# Designing a nanobody against an NADPH-dependent FMN reductase

The target was an NADPH-dependent FMN reductase, or possibly one domain of it. The binding site spanned a helix near its N-terminus, the neighbouring strand and several surrounding loops. Every structure and effect described here is a computed prediction; none was measured.

Target sequence: MSKVVLLAGSPSIQSKSSALLQRVARLLKTQGVALELFTLEDFPAEDLINARWDSPAVNEFVQIVAQSDGLVVSTPVYKAAYSGALKTVLDLLPERALENKAVLALASAGSAGHLLAVDYALQPVLTALKARHIVGAVFATDKDFTRNEDLSYQIADPILARLDAAVSQLVAHLPNPEHARIPAGELAKSVQAARISI

Starting nanobody (VHH): QVQLQESGGGLVQAGGSLRLSCAASAAFTRPFAMGWYRQAPGKERAAAAAADFFGGRAAADSVKGRFTISRDNAKNTVYLQMNSLKPEDTAVYYCAADLSSSPRWDYWGQGTQVTVSS

A model of the two together, with the target as the first chain:
């Protein structure tokens, strides 16, 4: 069974970029992919800031990434780049941490003027970590989100379609994808079931 | 592997409030979703509310506005604040967790009785 690490690079789990990651997580789960879920809160802030490679939280993350087949990272766009907090986590990964792994990046920004943030800033970092297959990036802006009364976000249909396509590409680069797949009709049901309010 | 421990049930008068909690005990597994189902006498088990790891929340129409779900990811714990309780809310409330690659709820608690007297 394929395993994918999901890392929310936002300071808040109730963020637009984390909502993109939530959609990806639901799709991967319905494809029979085992998930390992991480946020920035999983790491003591002083360990990240001081680059403590011997941190127990960092060591656990490194081992789980080493055992995984893929990585999905989500981030807000801050100052034309990915979040600085995400960088502190990525900096503590070993030199070849993403070798032989499929990688998908998800980003949200205030406006379309920052569409290249992942290409300019994040993808070179992933390449330096030896990511084999960077599937591309799914980029959304504030206009692509509607805030629900429970403070969650509804994602616009064109972005959902891009997320679905990106997940399909990611799964195609995972080991044994066909025997782990859920038929298309069951995928639609699984997405609805993950939203209890359906 | 994962054990779900529910607490907070009991007897309450109509219009009253209760707060249920459920903790998942697994050190190496973080629930993708946690939630509450309920089973009233003579009825099938039905979803009441759920929260996922990413802050998504949902509630059944019958409890919207009265029940509020919240989740503490650090403690792997979910809470159900039940306000303005009605006699029809009388049920066994089950905690559930969705931890695996399966699209189904993988783990269930033993249930806690909530009884709302008129």
């Amino acid at each position: 069974m394929s395993k994918v690490v999901l890392l929310a690079g936002s300071p808040s789990i109730q963020s637009k970029s984390s909502a993109l990651l939530q959609r990806v997580a639901r799709l991967l789960k319905t494809q029979g992919v085992a998930l390992e879920l991480f946020t920035l809160e999983d790491f003591p802030a002083e360990d990240l800031i001081n680059a403590r490679w011997d941190s127990p939280a960092v060591n656990e993350f490194v081992q789980i990434v080493a055992q995984s087949d893929g990585l999905v990272v989500s981030t807000p766009v801050y100052k034309a780049a990915y979040s600085g907090a995400l960088k502190t986590v990525l900096d503590l990964l070993p030199e070849r941490a993403l070798e032989n792994k499929a990688v998908l990046a998800l980003a949200s920004a205030g406006s379309a003027g920052h569409l290249l943030a992942v290409d300019y800033a994040l993808q070179p970092v992933l390449t330096a970590l030896k990511a084999r297959h960077i599937v591309g990036a799914v980029f959304a802006t504030d206009k692509d989100f509607t805030r629900n009364e429970d403070l969650s976000y509804q994602i616009a249909d064109p972005i959902l379609a891009r997320l679905d396509a990106a997940v399909s590409q990611l799964v195609a680069h995972l080991p044994n994808p066909e025997h782990a797949r859920i038929p298309a009709g069951e995928l639609a049901k699984s997405v609805q079931a993950a939203r209890i309010s359906i | 592997q994962v054990q779900l421990q529910e607490s907070g049930g009991g007897l309450v008068q109509a219009g009253g409030s209760l707060r249920l909690s459920c903790a998942a005990s697994a050190a190496f597994t973080r629930p993708f979703a946690m939630g509450w189902y309920r089973q009233a006498p003579g009825k099938e088990r039905a979803a009441a509310a759920a929260a996922d790891f990413f802050g998504g929340r949902a509630a059944a129409d019958s409890v919207k506005g009265r029940f509020t779900i919240s989740r503490d990811n650090a403690k792997n714990t979910v809470y159900l604040q039940m306000n303005s309780l009605k006699p029809e809310d009388t049920a066994v409330y089950y905690c559930a967790a969705d931890l695996s690659s399966s699209p189904r709820w993988d783990y269930w608690g033993q249930g806690t009785q909530v009884t709302v007297s008129s």

Residues are numbered sequentially along each chain, not by an antibody scheme. Initially, binder Phe32, Phe53 and Phe54 lay against the target's helix and strand, while binder Arg30, Asp52 and Asp98 formed salt bridges with target Asp42, Arg26 and Lys29, respectively. Each mutant was compared with its parent, the best design up to that point. All mutations were in the binder.

## Pro31 to Glu and Ala58 to Gly

With these mutations in place, the binder was predicted to fall far short of the parent. Pro31 in CDR1 had grazed target Leu37, and Ala58 in CDR2 had rested on target Ile196. The mutant could not be placed reliably. Both changes could loosen the backbone, and glycine also removes a packing methyl group, but their effects could not be separated.

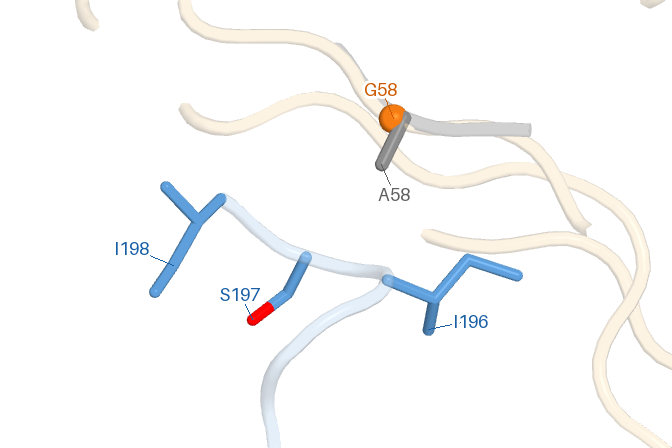
Ala58 to Gly near target Ile196, Ser197 and Ile198, with the old side chain gray, the new residue orange and the target's residues blue. Each close-up shows one of several predicted models, with close polar atoms joined by dashes; the description keeps to bonds found in a majority of the models.

## Asp98 to Leu

When leucine was introduced here, predicted binding weakened sharply. Asp98 in CDR3 had paired with target Lys29, and the mutant had no dependable binding mode. Leucine is similar in size but uncharged, which suggested that the salt bridge mattered.

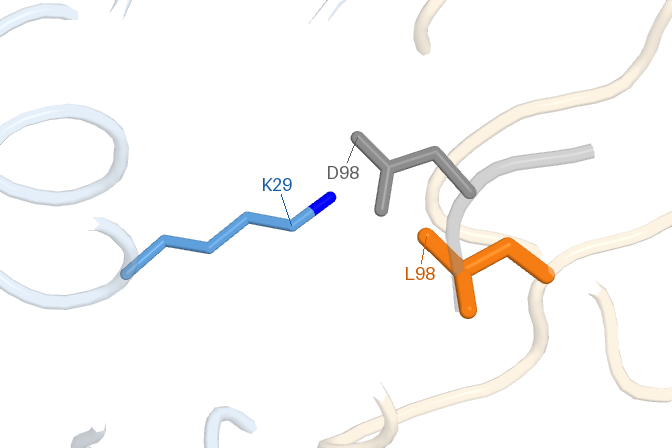
Asp98 to Leu beside target Lys29.

## Arg57 to Thr

Swapped into the parent, threonine impaired predicted binding. Arg57 in CDR2 had lain against target Asp150 and hydrogen-bonded to its backbone. The mutant's position was uncertain, perhaps because the shorter side chain could not preserve that contact in this setting.

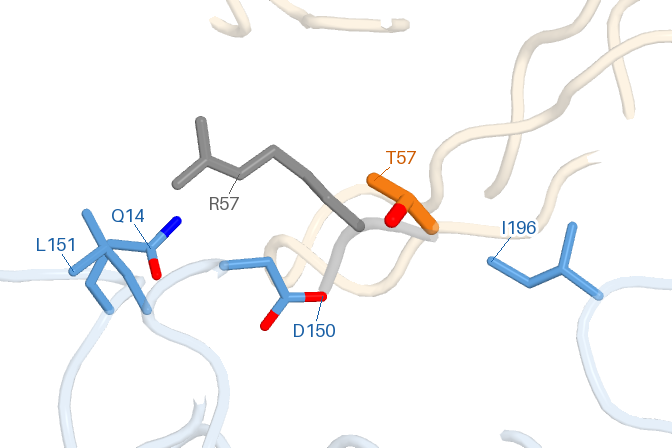
Arg57 to Thr near target Gln14, Asp150, Leu151 and Ile196.

## Pro103 to Tyr

Predicted binding after this mutation was far worse than the parent's. Pro103 in CDR3 had only brushed target Lys29 and Ile182, yet no trustworthy complex emerged with tyrosine. Proline may have held the loop in shape, or the larger ring may not have fitted.

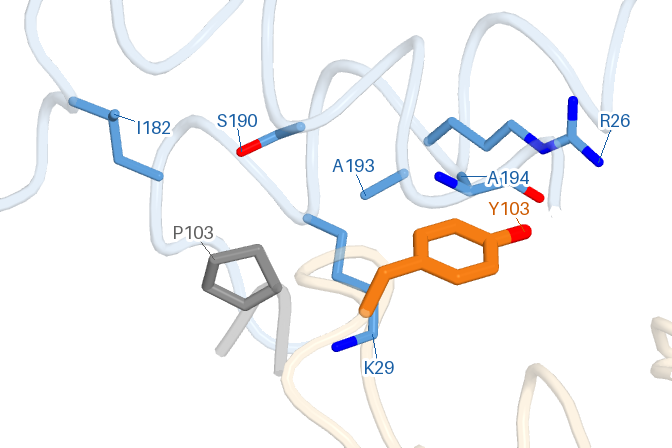
Pro103 to Tyr, laid onto the parent's pose near target Arg26, Lys29 and Ile182.

## Pro31 to Phe and Ser102 to Pro

With this pair in place, the modelled binder badly underperformed the parent. Pro31 had lightly touched target Leu37, and the backbone of Ser102 in CDR3 had hydrogen-bonded to target Lys29. The mutant found no convincing placement. Removing one proline and adding another could have reshaped either loop.

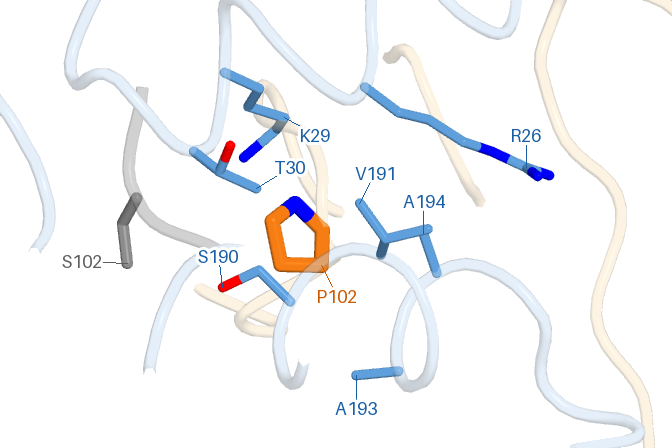
Ser102 to Pro, laid onto the parent's pose near target Arg26, Lys29 and Thr30.

## Trp105 to Glu

When glutamate was introduced here, predicted binding improved, and this mutant became the parent. Neither residue at this CDR3 position kept a steady contact with the target, so the effect was probably indirect.

The binder shifted. Its Ala33 met target Leu187, Ser100 hydrogen-bonded to the backbone of target Leu35, and Pro103 settled on target Gly32. It gave up the packing of Ala58 on target Ile196 and the bond from Ser102 to target Lys29.

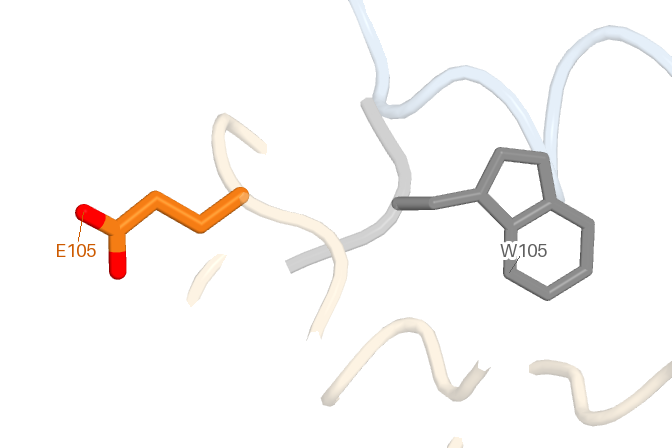
Trp105 to Glu, with the old binder laid onto the new pose and no target residue close enough to draw.

## Gly56 to Glu and Arg57 to Thr

Swapped into the parent, these CDR2 mutations boosted predicted binding, and both were carried forward. Gly56 had only skimmed target Gln22, Arg26 and Arg195. Glu56 hydrogen-bonded to Gln22, formed a salt bridge with Arg26 and leaned on target Ser152. Arg57 had by now only marginal contact with target Asp150 and Arg195, whereas Thr57 hydrogen-bonded to Asp150 through both backbone and side chain.

Threonine alone had been unfavorable in the starting design. The shifted pose or the neighbouring glutamate may have made the difference, so neither mutation could take sole credit.

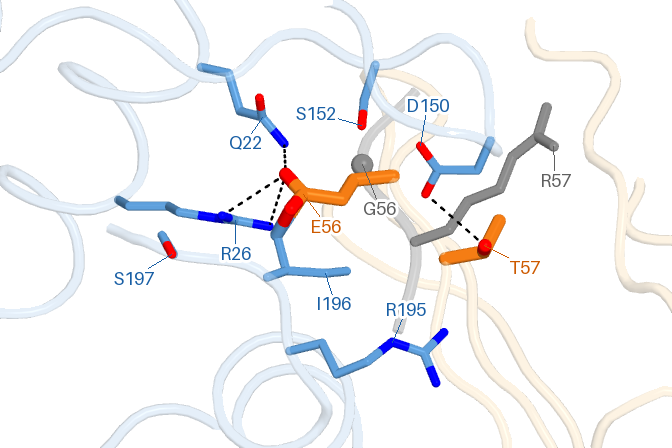
Gly56 to Glu and Arg57 to Thr near target Gln22, Arg26, Asp150 and Ser152.

## Pro31 to Ala and Ser101 to Ile

Predicted binding after these mutations was much poorer than the parent's. Pro31 had grazed target Leu37, while Ser101 in CDR3 had shared a backbone-to-backbone hydrogen bond with target Leu35. The mutant's placement was unreliable. Branched isoleucine may have disturbed that pairing, or CDR1 may have needed its proline.

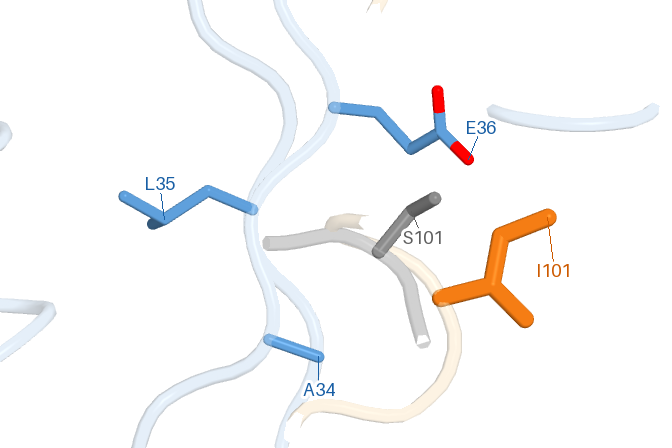
Ser101 to Ile beside target Ala34, Leu35 and Glu36.

## Asp98 to Tyr

With tyrosine in place, the binder was predicted to trail the parent by a wide margin. The aspartate had bridged to target Lys29, and no credible arrangement emerged without it. An aromatic ring thus fared as poorly as leucine, strengthening the inference that the position needed negative charge.

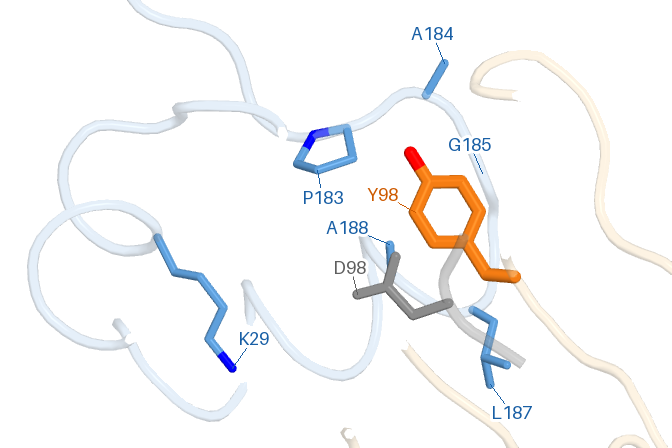
Asp98 to Tyr near target Lys29, Pro183 and Leu187.

## Phe54 to Ser

When serine was introduced here, computed binding dropped steeply. Phe54 in CDR2 had nestled among target Ile13, Ser18, Leu21, Gln22 and Ala25. The mutant lacked a well-defined position, probably because a small polar side chain could not cover this partly hydrophobic patch.

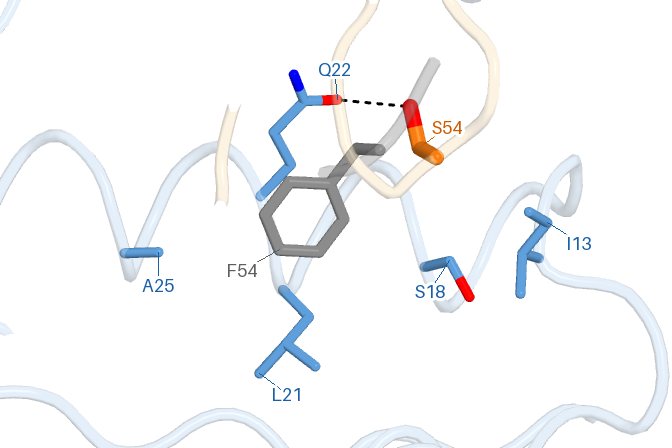
Phe54 to Ser among target Ile13, Ser18, Leu21, Gln22 and Ala25.

## Phe28 to Tyr and Gly35 to Arg

Swapped into the parent, these CDR1 mutations left predicted binding about the same and were not kept. Tyr28 lay on target Glu60, as phenylalanine had. Gly35 had made no lasting contact, whereas Arg35 hydrogen-bonded to the backbone of target Ser197. Binder Ala47 and Ala50 also met target Ile198 and Ile196, respectively. Added contacts did not guarantee a better design.

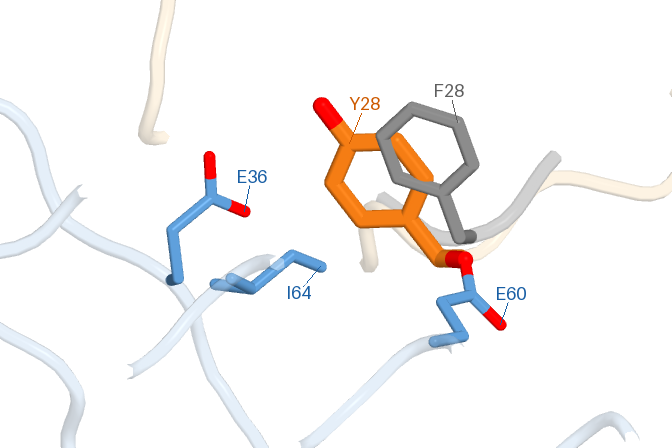
Phe28 to Tyr near target Glu36, Glu60 and Ile64.

## Phe28 to Tyr and Thr57 to Asp

Predicted binding after this pair was far below the parent's. The binder shifted, and residue 28 left target Glu60 to just graze target Glu36. Asp57 lost threonine's hydrogen bonds to target Asp150, and binder Phe32 came away from target Leu37. Tyr28 had been tolerated in the previous pairing, so repulsion between the aspartates was a plausible, though unisolated, cause.

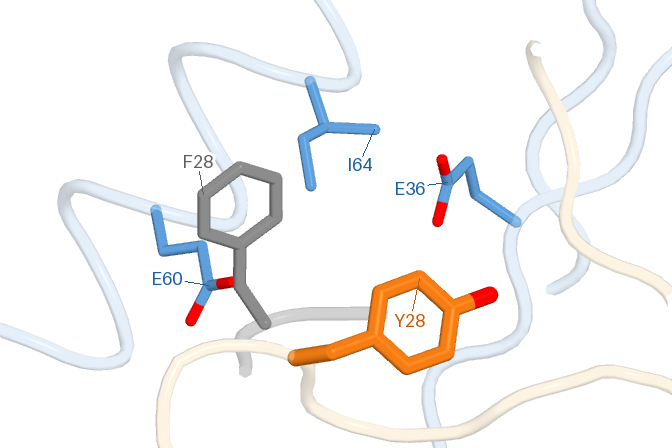
Phe28 to Tyr, from the mutant also carrying Thr57 to Asp, near target Glu36, Glu60 and Ile64.

## Arg30 to Ser and Ala51 to Phe

With these mutations in place, the binder was expected to bind much less well than the parent. Arg30 in CDR1 had lain on target Leu37 and paired with target Asp42, while Ala51 in CDR2 had no steady contact. The mutant could not be positioned with confidence. The lost salt bridge, crowding by phenylalanine, or both could have been responsible.

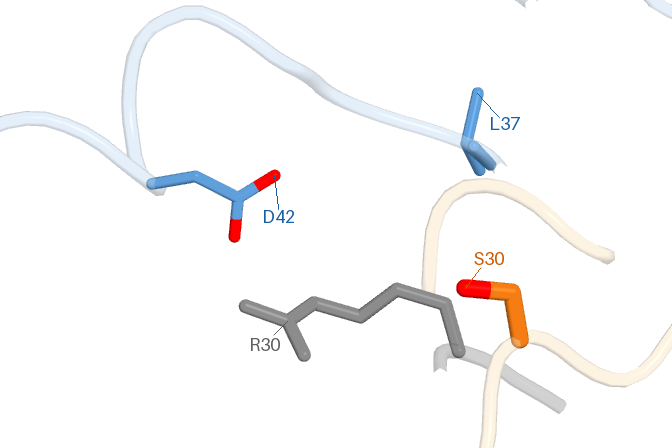
Arg30 to Ser near target Leu37 and Asp42.

## Ser100 to Phe

When phenylalanine was introduced here, predicted binding improved greatly, giving a new parent. Ser100 in CDR3 had touched target Leu35 and bonded to its backbone through both hydroxyl and main chain. Phe100 kept the main-chain bond and packed against target Leu6, Leu35 and Leu37. Burying these leucines probably outweighed losing the hydroxyl.

As the binder shifted, its Leu99 backbone bonded to target Lys29, and Pro103 reached target Met1 and Val33. Binder Phe32 lost target Leu37, and Phe54 lost target Ala25.

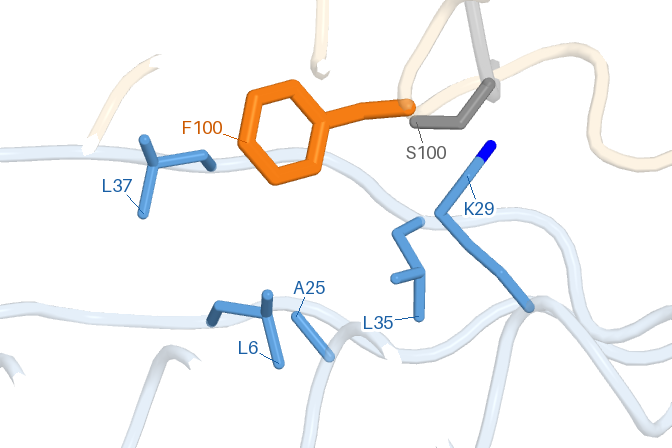
Ser100 to Phe among target Leu6, Leu35 and Leu37.

## Phe32 to Lys

Swapped into the parent, lysine severely impaired predicted binding. Phe32 in CDR1 had rested against target Arg26 and Lys29, and the mutant had no reliable binding mode. An aromatic ring can lie along such long basic side chains, whereas another positive charge was probably repelled.

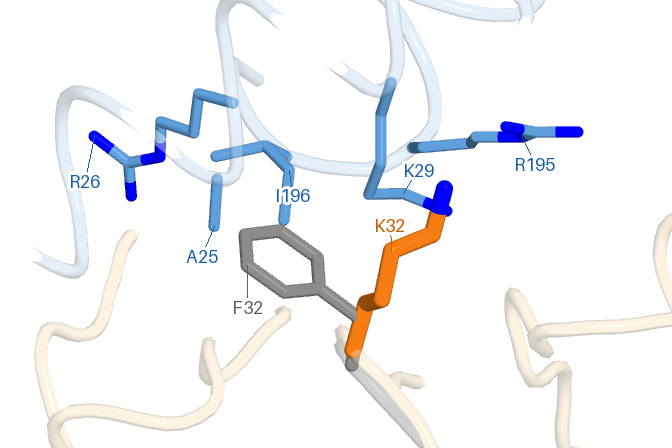
Phe32 to Lys, laid onto the parent's pose near target Ala25, Arg26 and Lys29.

## Phe32 to Tyr and Phe100 to Ser

Predicted binding after these mutations was far weaker than the parent's. Tyr32 kept target Lys29 but left Arg26, touching target Leu37 and Ala188 and hydrogen-bonding to Gln192. Ser100 retained contact with target Leu35 and Leu37 but lost Leu6.

Elsewhere, binder Asp52 lost its salt bridge to target Arg26, and Pro103 left target Lys29 and Gly32. Gains such as a bridge from binder Arg30 to target Glu60 did not compensate. Undoing the favorable Phe100 could explain much of the decline, leaving tyrosine's own effect uncertain.

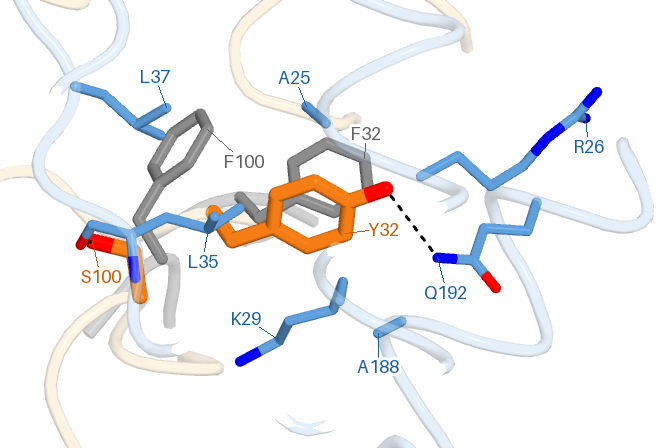
Phe32 to Tyr and Phe100 to Ser near target Arg26, Lys29, Leu35, Leu37 and Gln192.

## The resulting design

The best design carried Gly56 to Glu, Arg57 to Thr, Ser100 to Phe and Trp105 to Glu. It was predicted to bind far better than the starting nanobody, with a confidently modelled interface.

Its sequence: QVQLQESGGGLVQAGGSLRLSCAASAAFTRPFAMGWYRQAPGKERAAAAAADFFGETAAADSVKGRFTISRDNAKNTVYLQMNSLKPEDTAVYYCAADLFSSPREDYWGQGTQVTVSS

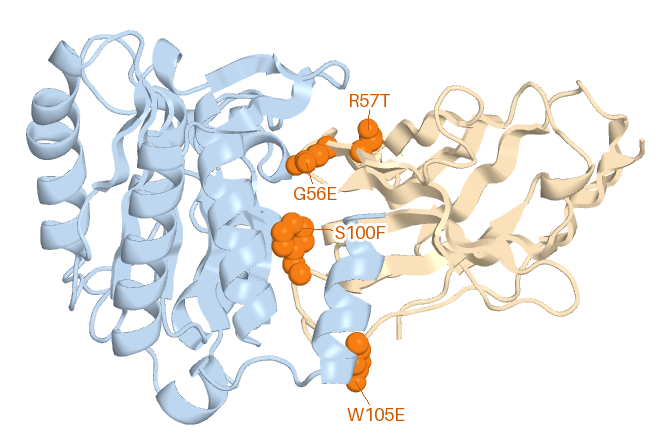
The whole final complex, with the target pale blue, the binder pale orange and side chains that differ from the start as orange spheres.

## What this target wants from a binder

The predictions favored aromatic side chains at binder position 100, over target Leu6, Leu35 and Leu37; at 54, by target Ile13 and Leu21; and at 32, against target Arg26 and Lys29. Binder Phe53 added packing but was never varied.

They also favored complementary charges: binder Asp98 facing target Lys29, Asp52 and Glu56 facing target Arg26, and Arg30 facing target Asp42. Of these, only Asp98 was tested alone. Binder Thr57 suited target Asp150 in the company of Glu56 and Glu105, the latter apparently acting indirectly. The backbone of binder residues 100 and 101 paired with target Leu35, with Pro103 packing nearby.

The predictions argued against an uncharged residue at binder position 98, lysine at 32, serine at 54 or 100, tyrosine at 103 and probably aspartate at 57. Every mutant lacking Pro31 also fared badly, though each carried a second mutation.